Mutating a nanobody against a DprA winged helix protein

The starting design was a 119-residue nanobody, modelled against a DprA winged helix domain-containing protein from the Terrabacteria group.

Target sequence: MYIMLTKCEFGWTEDEMKRVKEDWRAGVPIEETAAALERPALEVFLLIVDLCERGILKERKGSIYGDKAKCG

Starting nanobody: QVQLVESGGGLVQAGGSLRLSCAASGSISSIRADGWYRQAPGKQRELVATIYSSGYTVYADSVKGRFTISRDNAKNTVYLQMNSLKPEDTAVYYCRHDQRAYGRYYSYWGQGTQVTVSS

In silico complex, binder last:
């Protein structure tokens, strides 16, 4: 049996949740959010997936890269 | 415990400028992000700008090119330079300070300062 994500922490405080939600909506790259939280970017990504499944967050342009993508 | 004191708000004519300051005091620790938010009467609070400890900045589309966020780490103070002000910028402006201490992530909020832009 293979069990995925065994080194991830899934607990999130309200203040952390606010940072993730607001950064996602503002187009901030998840790497920047992860650095601010001192949490692995993978854990931030998993939270975003969970919140999208719950309907709390929506998909965004630029996905995990945010507004770093430039338009020509 | 962190206390935030905003200053620099007031009444200004459209096209004018103001600089907001937010001084943090108390148990300042590993700073992660500082920001400015605003709320006009009858509207939801909205992000204006955030500056991260990395130096990365993000702005609301409505203020890009007019507002600049900056931080003085020695004074534990974050600034919002607001240029080319419009009546639509009228709101109570709140500062936000995020830090880590004792393995936990904390957000603190100021009490707000009124900015009024007359036409």
């Amino acid at each position: 049996m293979y069990i995925m994500l065994t080194k991830c922490e899934f607990g999130w405080t309200e203040d952390e949740m606010k940072r993730v939600k607001e950064d996602w909506r503002a187009g901030v790259p998840i790497e920047e959010t992860a650095a601010a939280l001192e949490r692995p970017a993978l854990e931030v990504f998993l939270l975003i997936v969970d919140l999208c499944e719950r309907g709390i967050l929506k998909e965004r342009k630029g996905s995990i890269y945010g507004d770093k993508a430039k338009c020509g | 415990q962190v206390q935030l004191v905003e200053s620099g708000g007031g009444l200004v004519q459209a096209g004018g400028s103001l600089r907001l300051s937010c001084a943090a005091s108390g148990s300042i620790s590993s700073i992660r992000a500082d920001g400015w938010y605003r709320q006009a009467p009858g509207k939801q609070r909205e992000l204006v700008a955030t500056i991260y400890s990395s130096g990365y900045t993000v702005y609301a589309d409505s203020v890009k090119g007019r507002f600049t966020i900056s931080r003085d780490n020695a004074k534990n103070t974050v600034y919002l330079q607001m240029n080319s002000l419009k009546p639509e910028d009228t709101a109570v402006y709140y500062c936000r300070h995020d830090q880590r201490a004792y393995g936990r992530y904390y957000s603190y909020w100021g009490q707000g300062t009124q900015v009024t832009v007359s036409s």

Every structure and outcome here came from computation, with nothing measured at the bench. Residues are numbered sequentially along each chain, not by an antibody scheme, and belong to the nanobody unless marked as the target's.

The nanobody sat on a mostly helical, acid-rich surface. In CDR1, R32 formed a salt bridge with target E38. In CDR2, Y52 and S54 hydrogen-bonded to target D23 and E32 respectively, while Y56 and V58 covered a nonpolar loop patch at target V28 and P29. CDR3 laid Y105 across the helices and paired R96, D98 and R100 with target E22, R19 and E38. Framework residues Y37 and R45 also reached target E22. This design was the first lead, and each mutant was built on the current lead and compared with it.

1. With V58M, the nanobody was predicted to bind far worse. Valine in this CDR2 position had rested against target V28, whereas the mutant could not be placed reliably on the target. A long, flexible methionine may fit poorly where a compact, branched side chain sat.

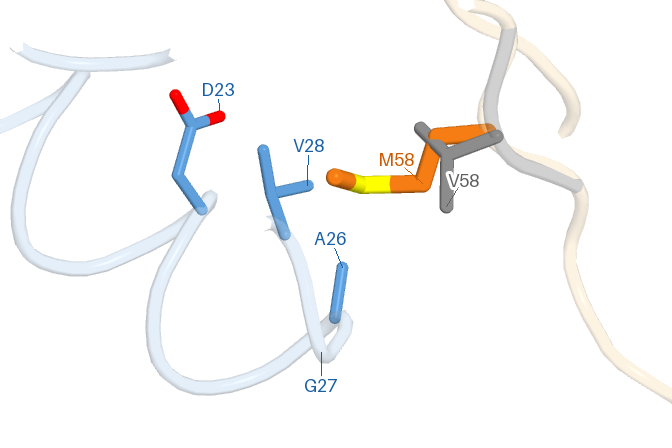
V58M laid onto the earlier design's pose, with the old side chain in gray, the new one in orange and target D23, A26, G27 and V28 in blue. Here and below, any dashes link polar atoms that lie close in one sampled model; a bond that most other predictions lack is treated as absent in the text.

2. R32L was evaluated for its effect on binding, and the prediction was unfavorable. Besides pairing with target E38, the arginine had hydrogen-bonded to the backbone of target A35 and A36. Leucine's side chain can do neither, which may be why no dependable binding arrangement emerged.

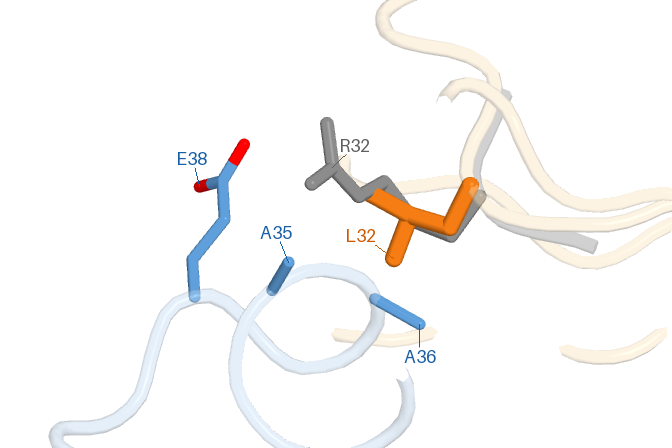
R32L beside target A35, A36 and E38.

3. Given S54R and Y105N together, the nanobody was expected to bind much more weakly. S54 had bonded to target E32, and Y105 had lain against target D15, E16, R19 and L37, with a hydrogen bond to that arginine. The mutant's position was uncertain. Arginine may crowd the serine's site, and asparagine cannot cover as much surface as tyrosine, but their effects could not be separated.

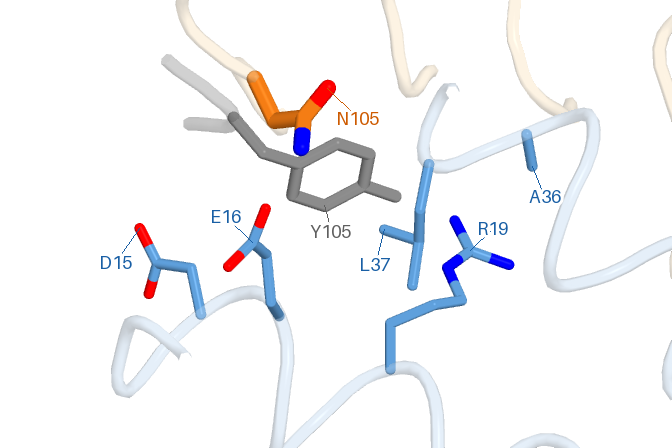
Y105N among target D15, E16, R19, A36 and L37.

4. According to the prediction, S54P made the nanobody far worse at holding the target. Proline lacks the hydroxyl that serine offered target E32, and it also restricts the backbone, so either a lost bond or a distorted CDR2 could be responsible. There was no trustworthy model of the complex to tell them apart.

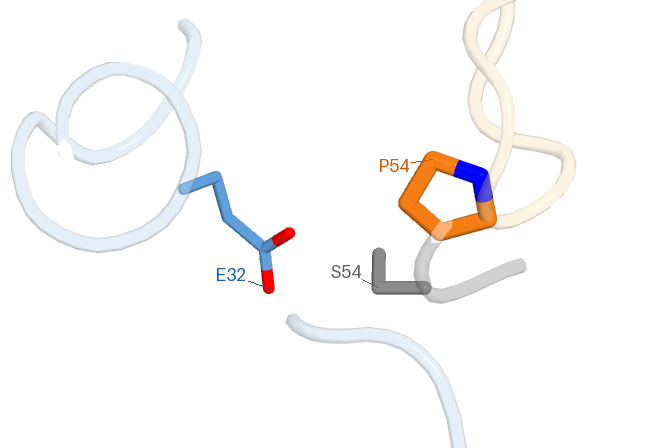
S54P next to target E32.

5. Compared with the current lead, the R32K mutant showed a gain in predicted affinity. Lysine kept the salt bridge with target E38 and the packing against target A36 and E38, but gave up arginine's hydrogen bonds to the target backbone. Meanwhile, Y105 replaced Y52 in touching target A36. Set beside the leucine result, this suggests that the positive charge mattered more than those hydrogen bonds, though the contacts do not clearly explain lysine's advantage. R32K was carried forward.

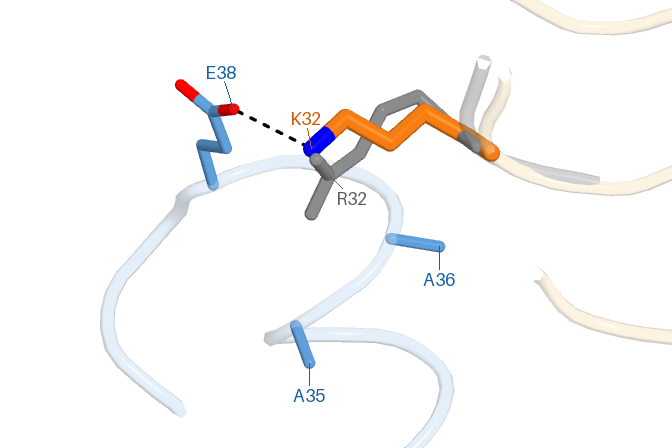
R32K beside target A35, A36 and E38.

6. Y106V left predicted binding about as it was. Tyrosine and valine alike only grazed target D15, so this CDR3 side chain probably contributed little to the interface. The lead kept its tyrosine.

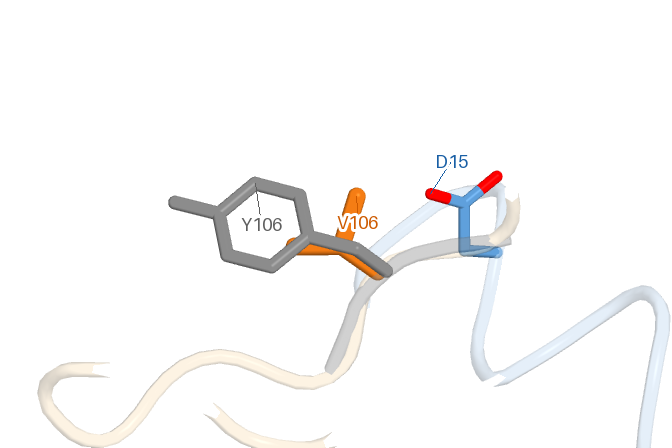
Y106V near target D15.

7. With R100Y, the nanobody was predicted to bind worse. Tyrosine still leaned on target E38, but the salt bridge to it was gone, as was the hydrogen bond to the backbone of target L37. Packing alone apparently could not replace arginine's polar interactions at this acidic spot.

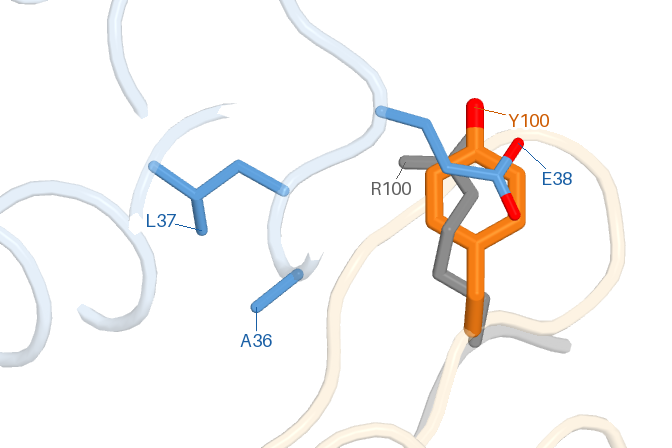
R100Y beside target A36, L37 and E38.

8. For Y56W, the computed effect on binding was unfavorable. In the current lead, Y56 touched target V28, P29 and E32. Tryptophan kept the latter two but lost the valine, and Y52 lost a hydrogen bond that it made to target R19 in the lead. The larger ring may have shifted how CDR2 sat.

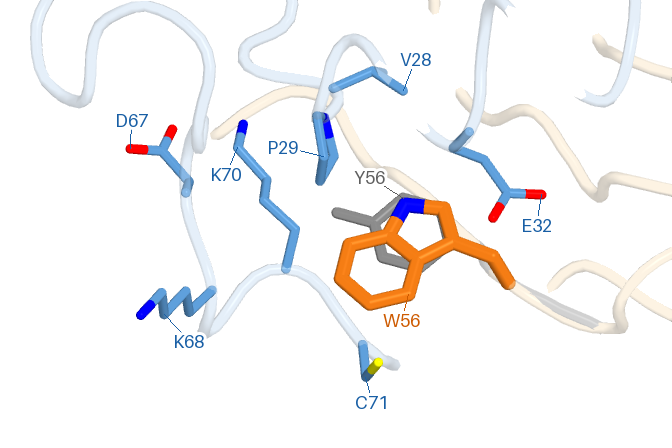
Y56W with nearby target residues, including V28, P29 and E32.

9. Given S54L and R100E, the nanobody was expected to bind far more weakly. Leucine removed the hydroxyl that bonded to target E32, while glutamate put a negative charge where arginine had paired with target E38. Either could have hurt, and the prediction settled on no convincing complex.

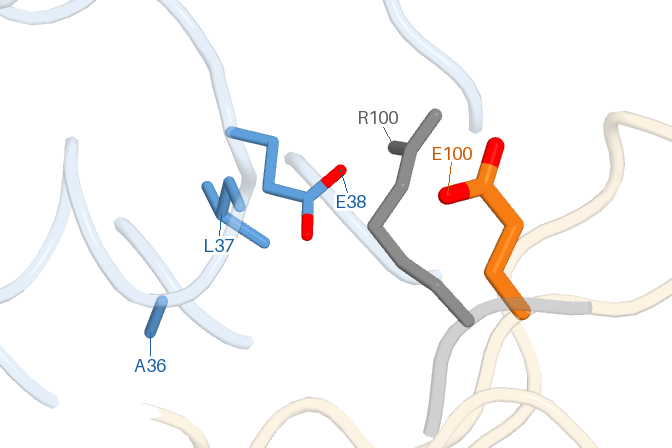
R100E beside target A36, L37 and E38.

10. According to the prediction, V58I made the nanobody about as good at holding the target as before. The lead's valine touched target A26 and V28, and isoleucine retained only the latter contact. Isoleucine branches close to the backbone just as valine does, which may explain why it was tolerated when methionine was not. Valine stayed.

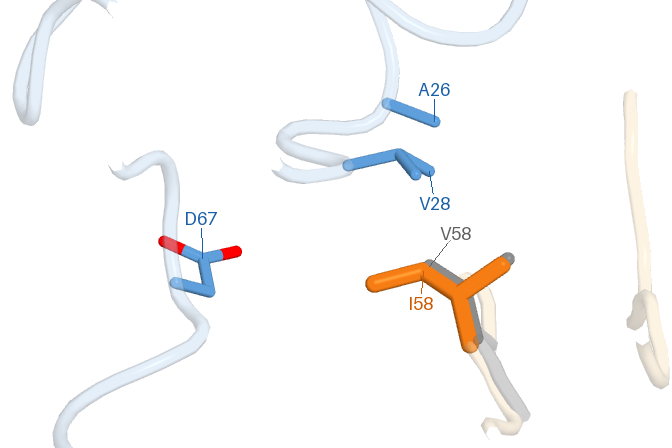
V58I with target A26, V28 and D67.

11. Compared with the current lead, the mutant carrying S30D and T57I gained predicted affinity. In CDR1, S30 had just brushed target E38, and aspartate now placed a like charge near it, which would normally be unwelcome. Position 57 in CDR2 made no consistent contact with the target before or after. The contacts do not explain the gain, and neither mutation can be credited alone. Both were carried forward, joining R32K.

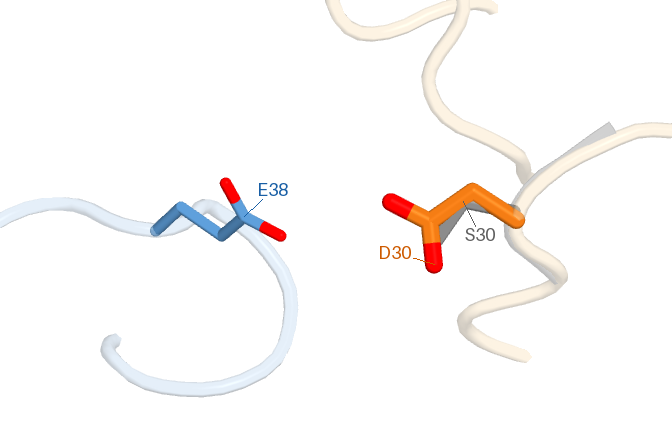
S30D near target E38.

12. Y56D together with R100F weakened predicted binding. Aspartate lost the tyrosine's contacts with target V28 and P29 and set a negative charge against target E32. Phenylalanine lay against target L37 and E38 without arginine's hydrogen bond or salt bridge. Elsewhere, Y52 lost its bond to target R19 and its packing with target D23 and V28. New contacts from L47, Y52 and V58 to target A26, A36 and K68, respectively, evidently did not compensate.

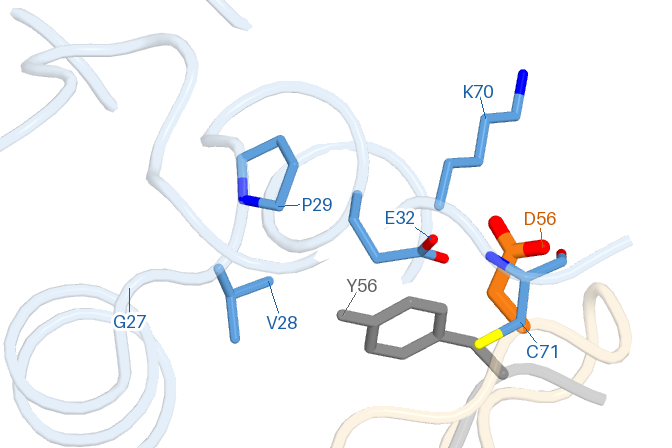
Y56D with nearby target residues, including V28, P29 and E32.

13. With Y56L and S107D, the nanobody was predicted to bind worse. Leucine touched target E32 but not target V28 or P29, while V58 picked up target K68. In CDR3, aspartate preserved serine's packing and backbone hydrogen bond with target D15 and added a salt bridge to target K18, at the price of a like charge beside target D15. The lost packing, the repulsion or both may have outweighed the new bridge.

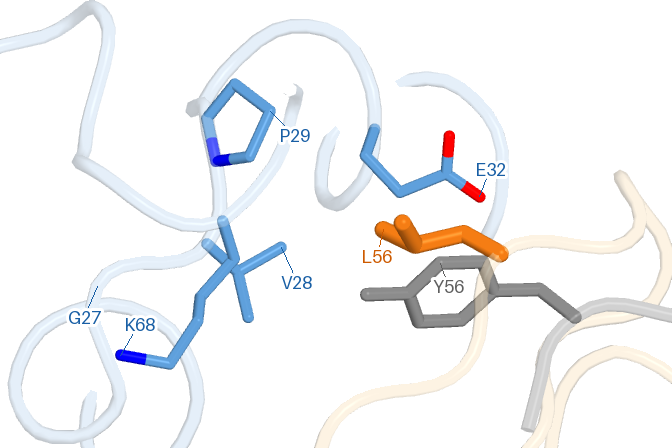
Y56L with target G27, V28, P29, E32 and K68.

14. T50D and S107R were evaluated together, and the prediction was strongly unfavorable. T50 in CDR2 had hardly reached target R19, whereas aspartate formed a salt bridge with it but also sat near the like-charged target D23. R107 bridged to target E22 and still touched target D15, though without the backbone hydrogen bond. Y52 also lost its packing against target E32. On a surface with opposite charges so close together, new salt bridges did not guarantee a better design.

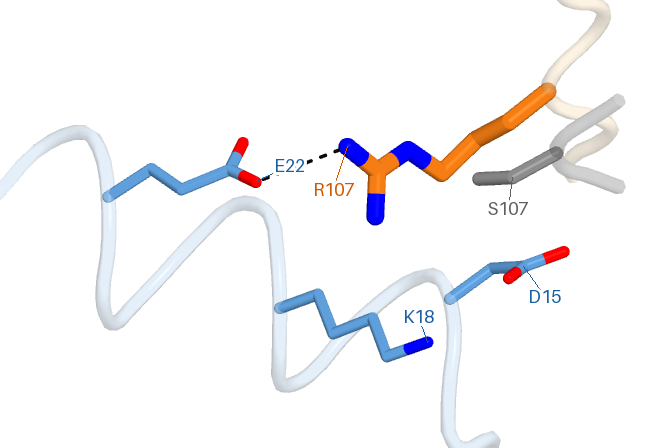
S107R among target D15, K18 and E22.

15. Given Y56L and S107K, the nanobody was expected to bind far worse. The mutations replaced the ring over target V28 and P29 and the serine against target D15, and the resulting model was too uncertain to read new contacts from. Mutant 13 shared Y56L and fell less far, which suggests that lysine suited position 107 less than aspartate did in that setting.

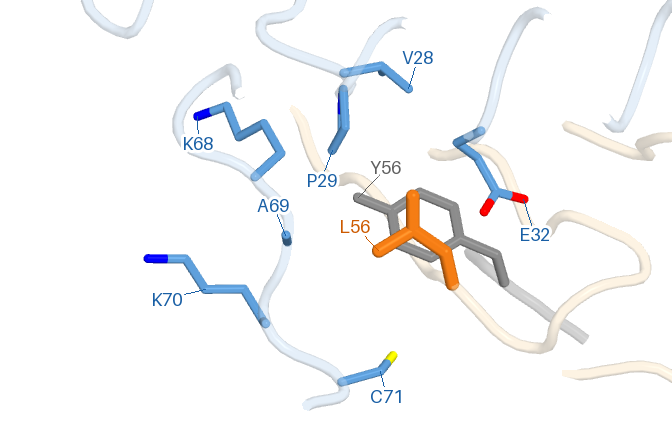
Y56L with surrounding target residues, including V28, P29, E32 and K68.

16. According to the prediction, K32L made the nanobody much worse at holding the target. Lysine had packed against target A36 and paired with target E38, and without it no reliable placement emerged. Leucine had now fared badly in place of both arginine and lysine, strengthening the case for a positive charge here.

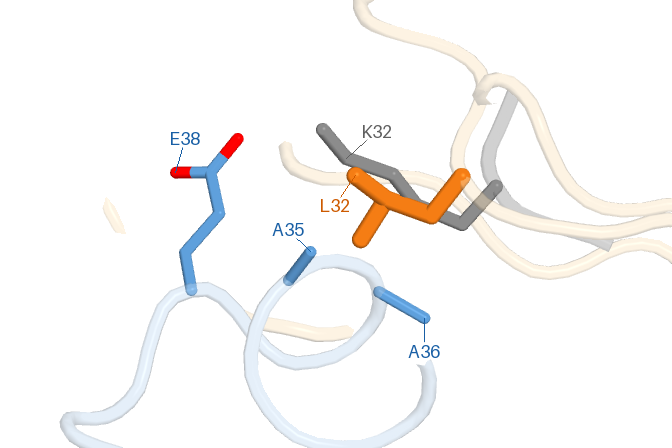
K32L beside target A35, A36 and E38.

17. Compared with the current lead, the mutant carrying Y52V and Y105K showed a large loss of predicted affinity. Y52 had hydrogen-bonded to target R19 and D23 while also touching target V28 and E32. Y105 had bonded to target R19 too and covered target D15, E16, A36 and L37. Removing both rings probably stripped out much of the interface, although the mutant's own contacts could not be established.

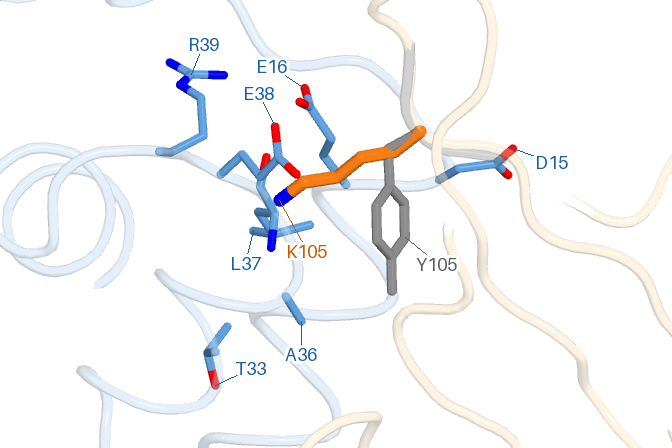
Y105K laid onto the earlier design's pose, near target residues including D15, E16, A36 and L37.

18. S107I strengthened predicted binding. Isoleucine kept the backbone hydrogen bond and packing with target D15 and added packing against target K18. Lysine has a long hydrocarbon stem, and a nonpolar neighbor may use that surface without bringing another charge near target D15 and K18. S107I was carried forward.

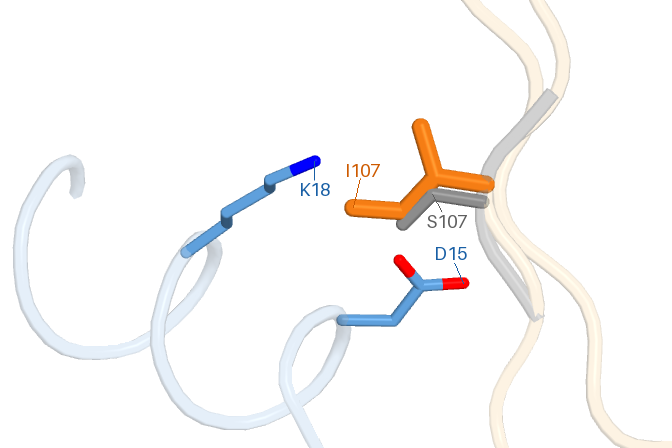
S107I beside target D15 and K18.

The best design overall combined S30D, R32K, T57I and S107I. It was predicted to bind far better than the starting nanobody, with moderate confidence in the modelled interface.

Final nanobody: QVQLVESGGGLVQAGGSLRLSCAASGSISDIKADGWYRQAPGKQRELVATIYSSGYIVYADSVKGRFTISRDNAKNTVYLQMNSLKPEDTAVYYCRHDQRAYGRYYIYWGQGTQVTVSS

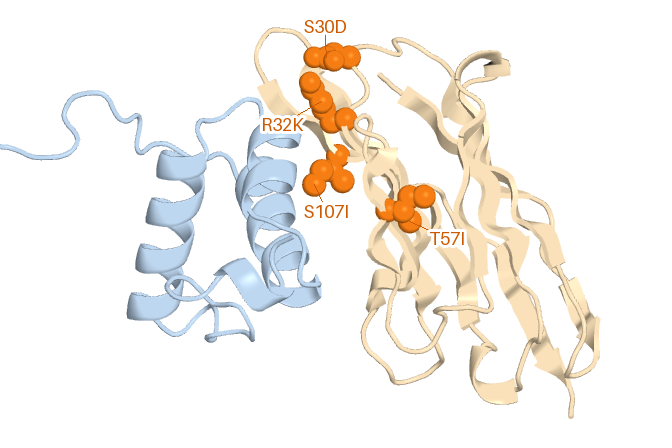
The whole final complex, with the target in pale blue, the nanobody in pale orange and the side chains that differ from the start as orange spheres.

For this target, the predictions favored positive charges facing target E38: lysine ahead of arginine at position 32, and arginine at 100. They favored keeping the tyrosines at 52 and 105, which combined broad packing with hydrogen bonds around target R19, although neither was mutated alone. Over target V28, P29 and E32, they favored tyrosine at 56, a branched valine or isoleucine at 58 and a small hydrogen-bonding serine at 54. Isoleucine was the preferred residue at 107, against target D15 and K18. D30 and I57 helped as a pair for unclear reasons. Y37 and R96 still met target E22, and D98 still met target R19, but their importance went untested.

The predictions argued against leucine at 32, proline at 54, methionine at 58, tryptophan at 56 and trading the arginine at 100 for an aromatic ring. Smaller residues at 56 and charged ones at 107 also appeared only in poorer designs, always alongside another mutation, and even a new salt bridge did not rescue a design that gave up existing packing.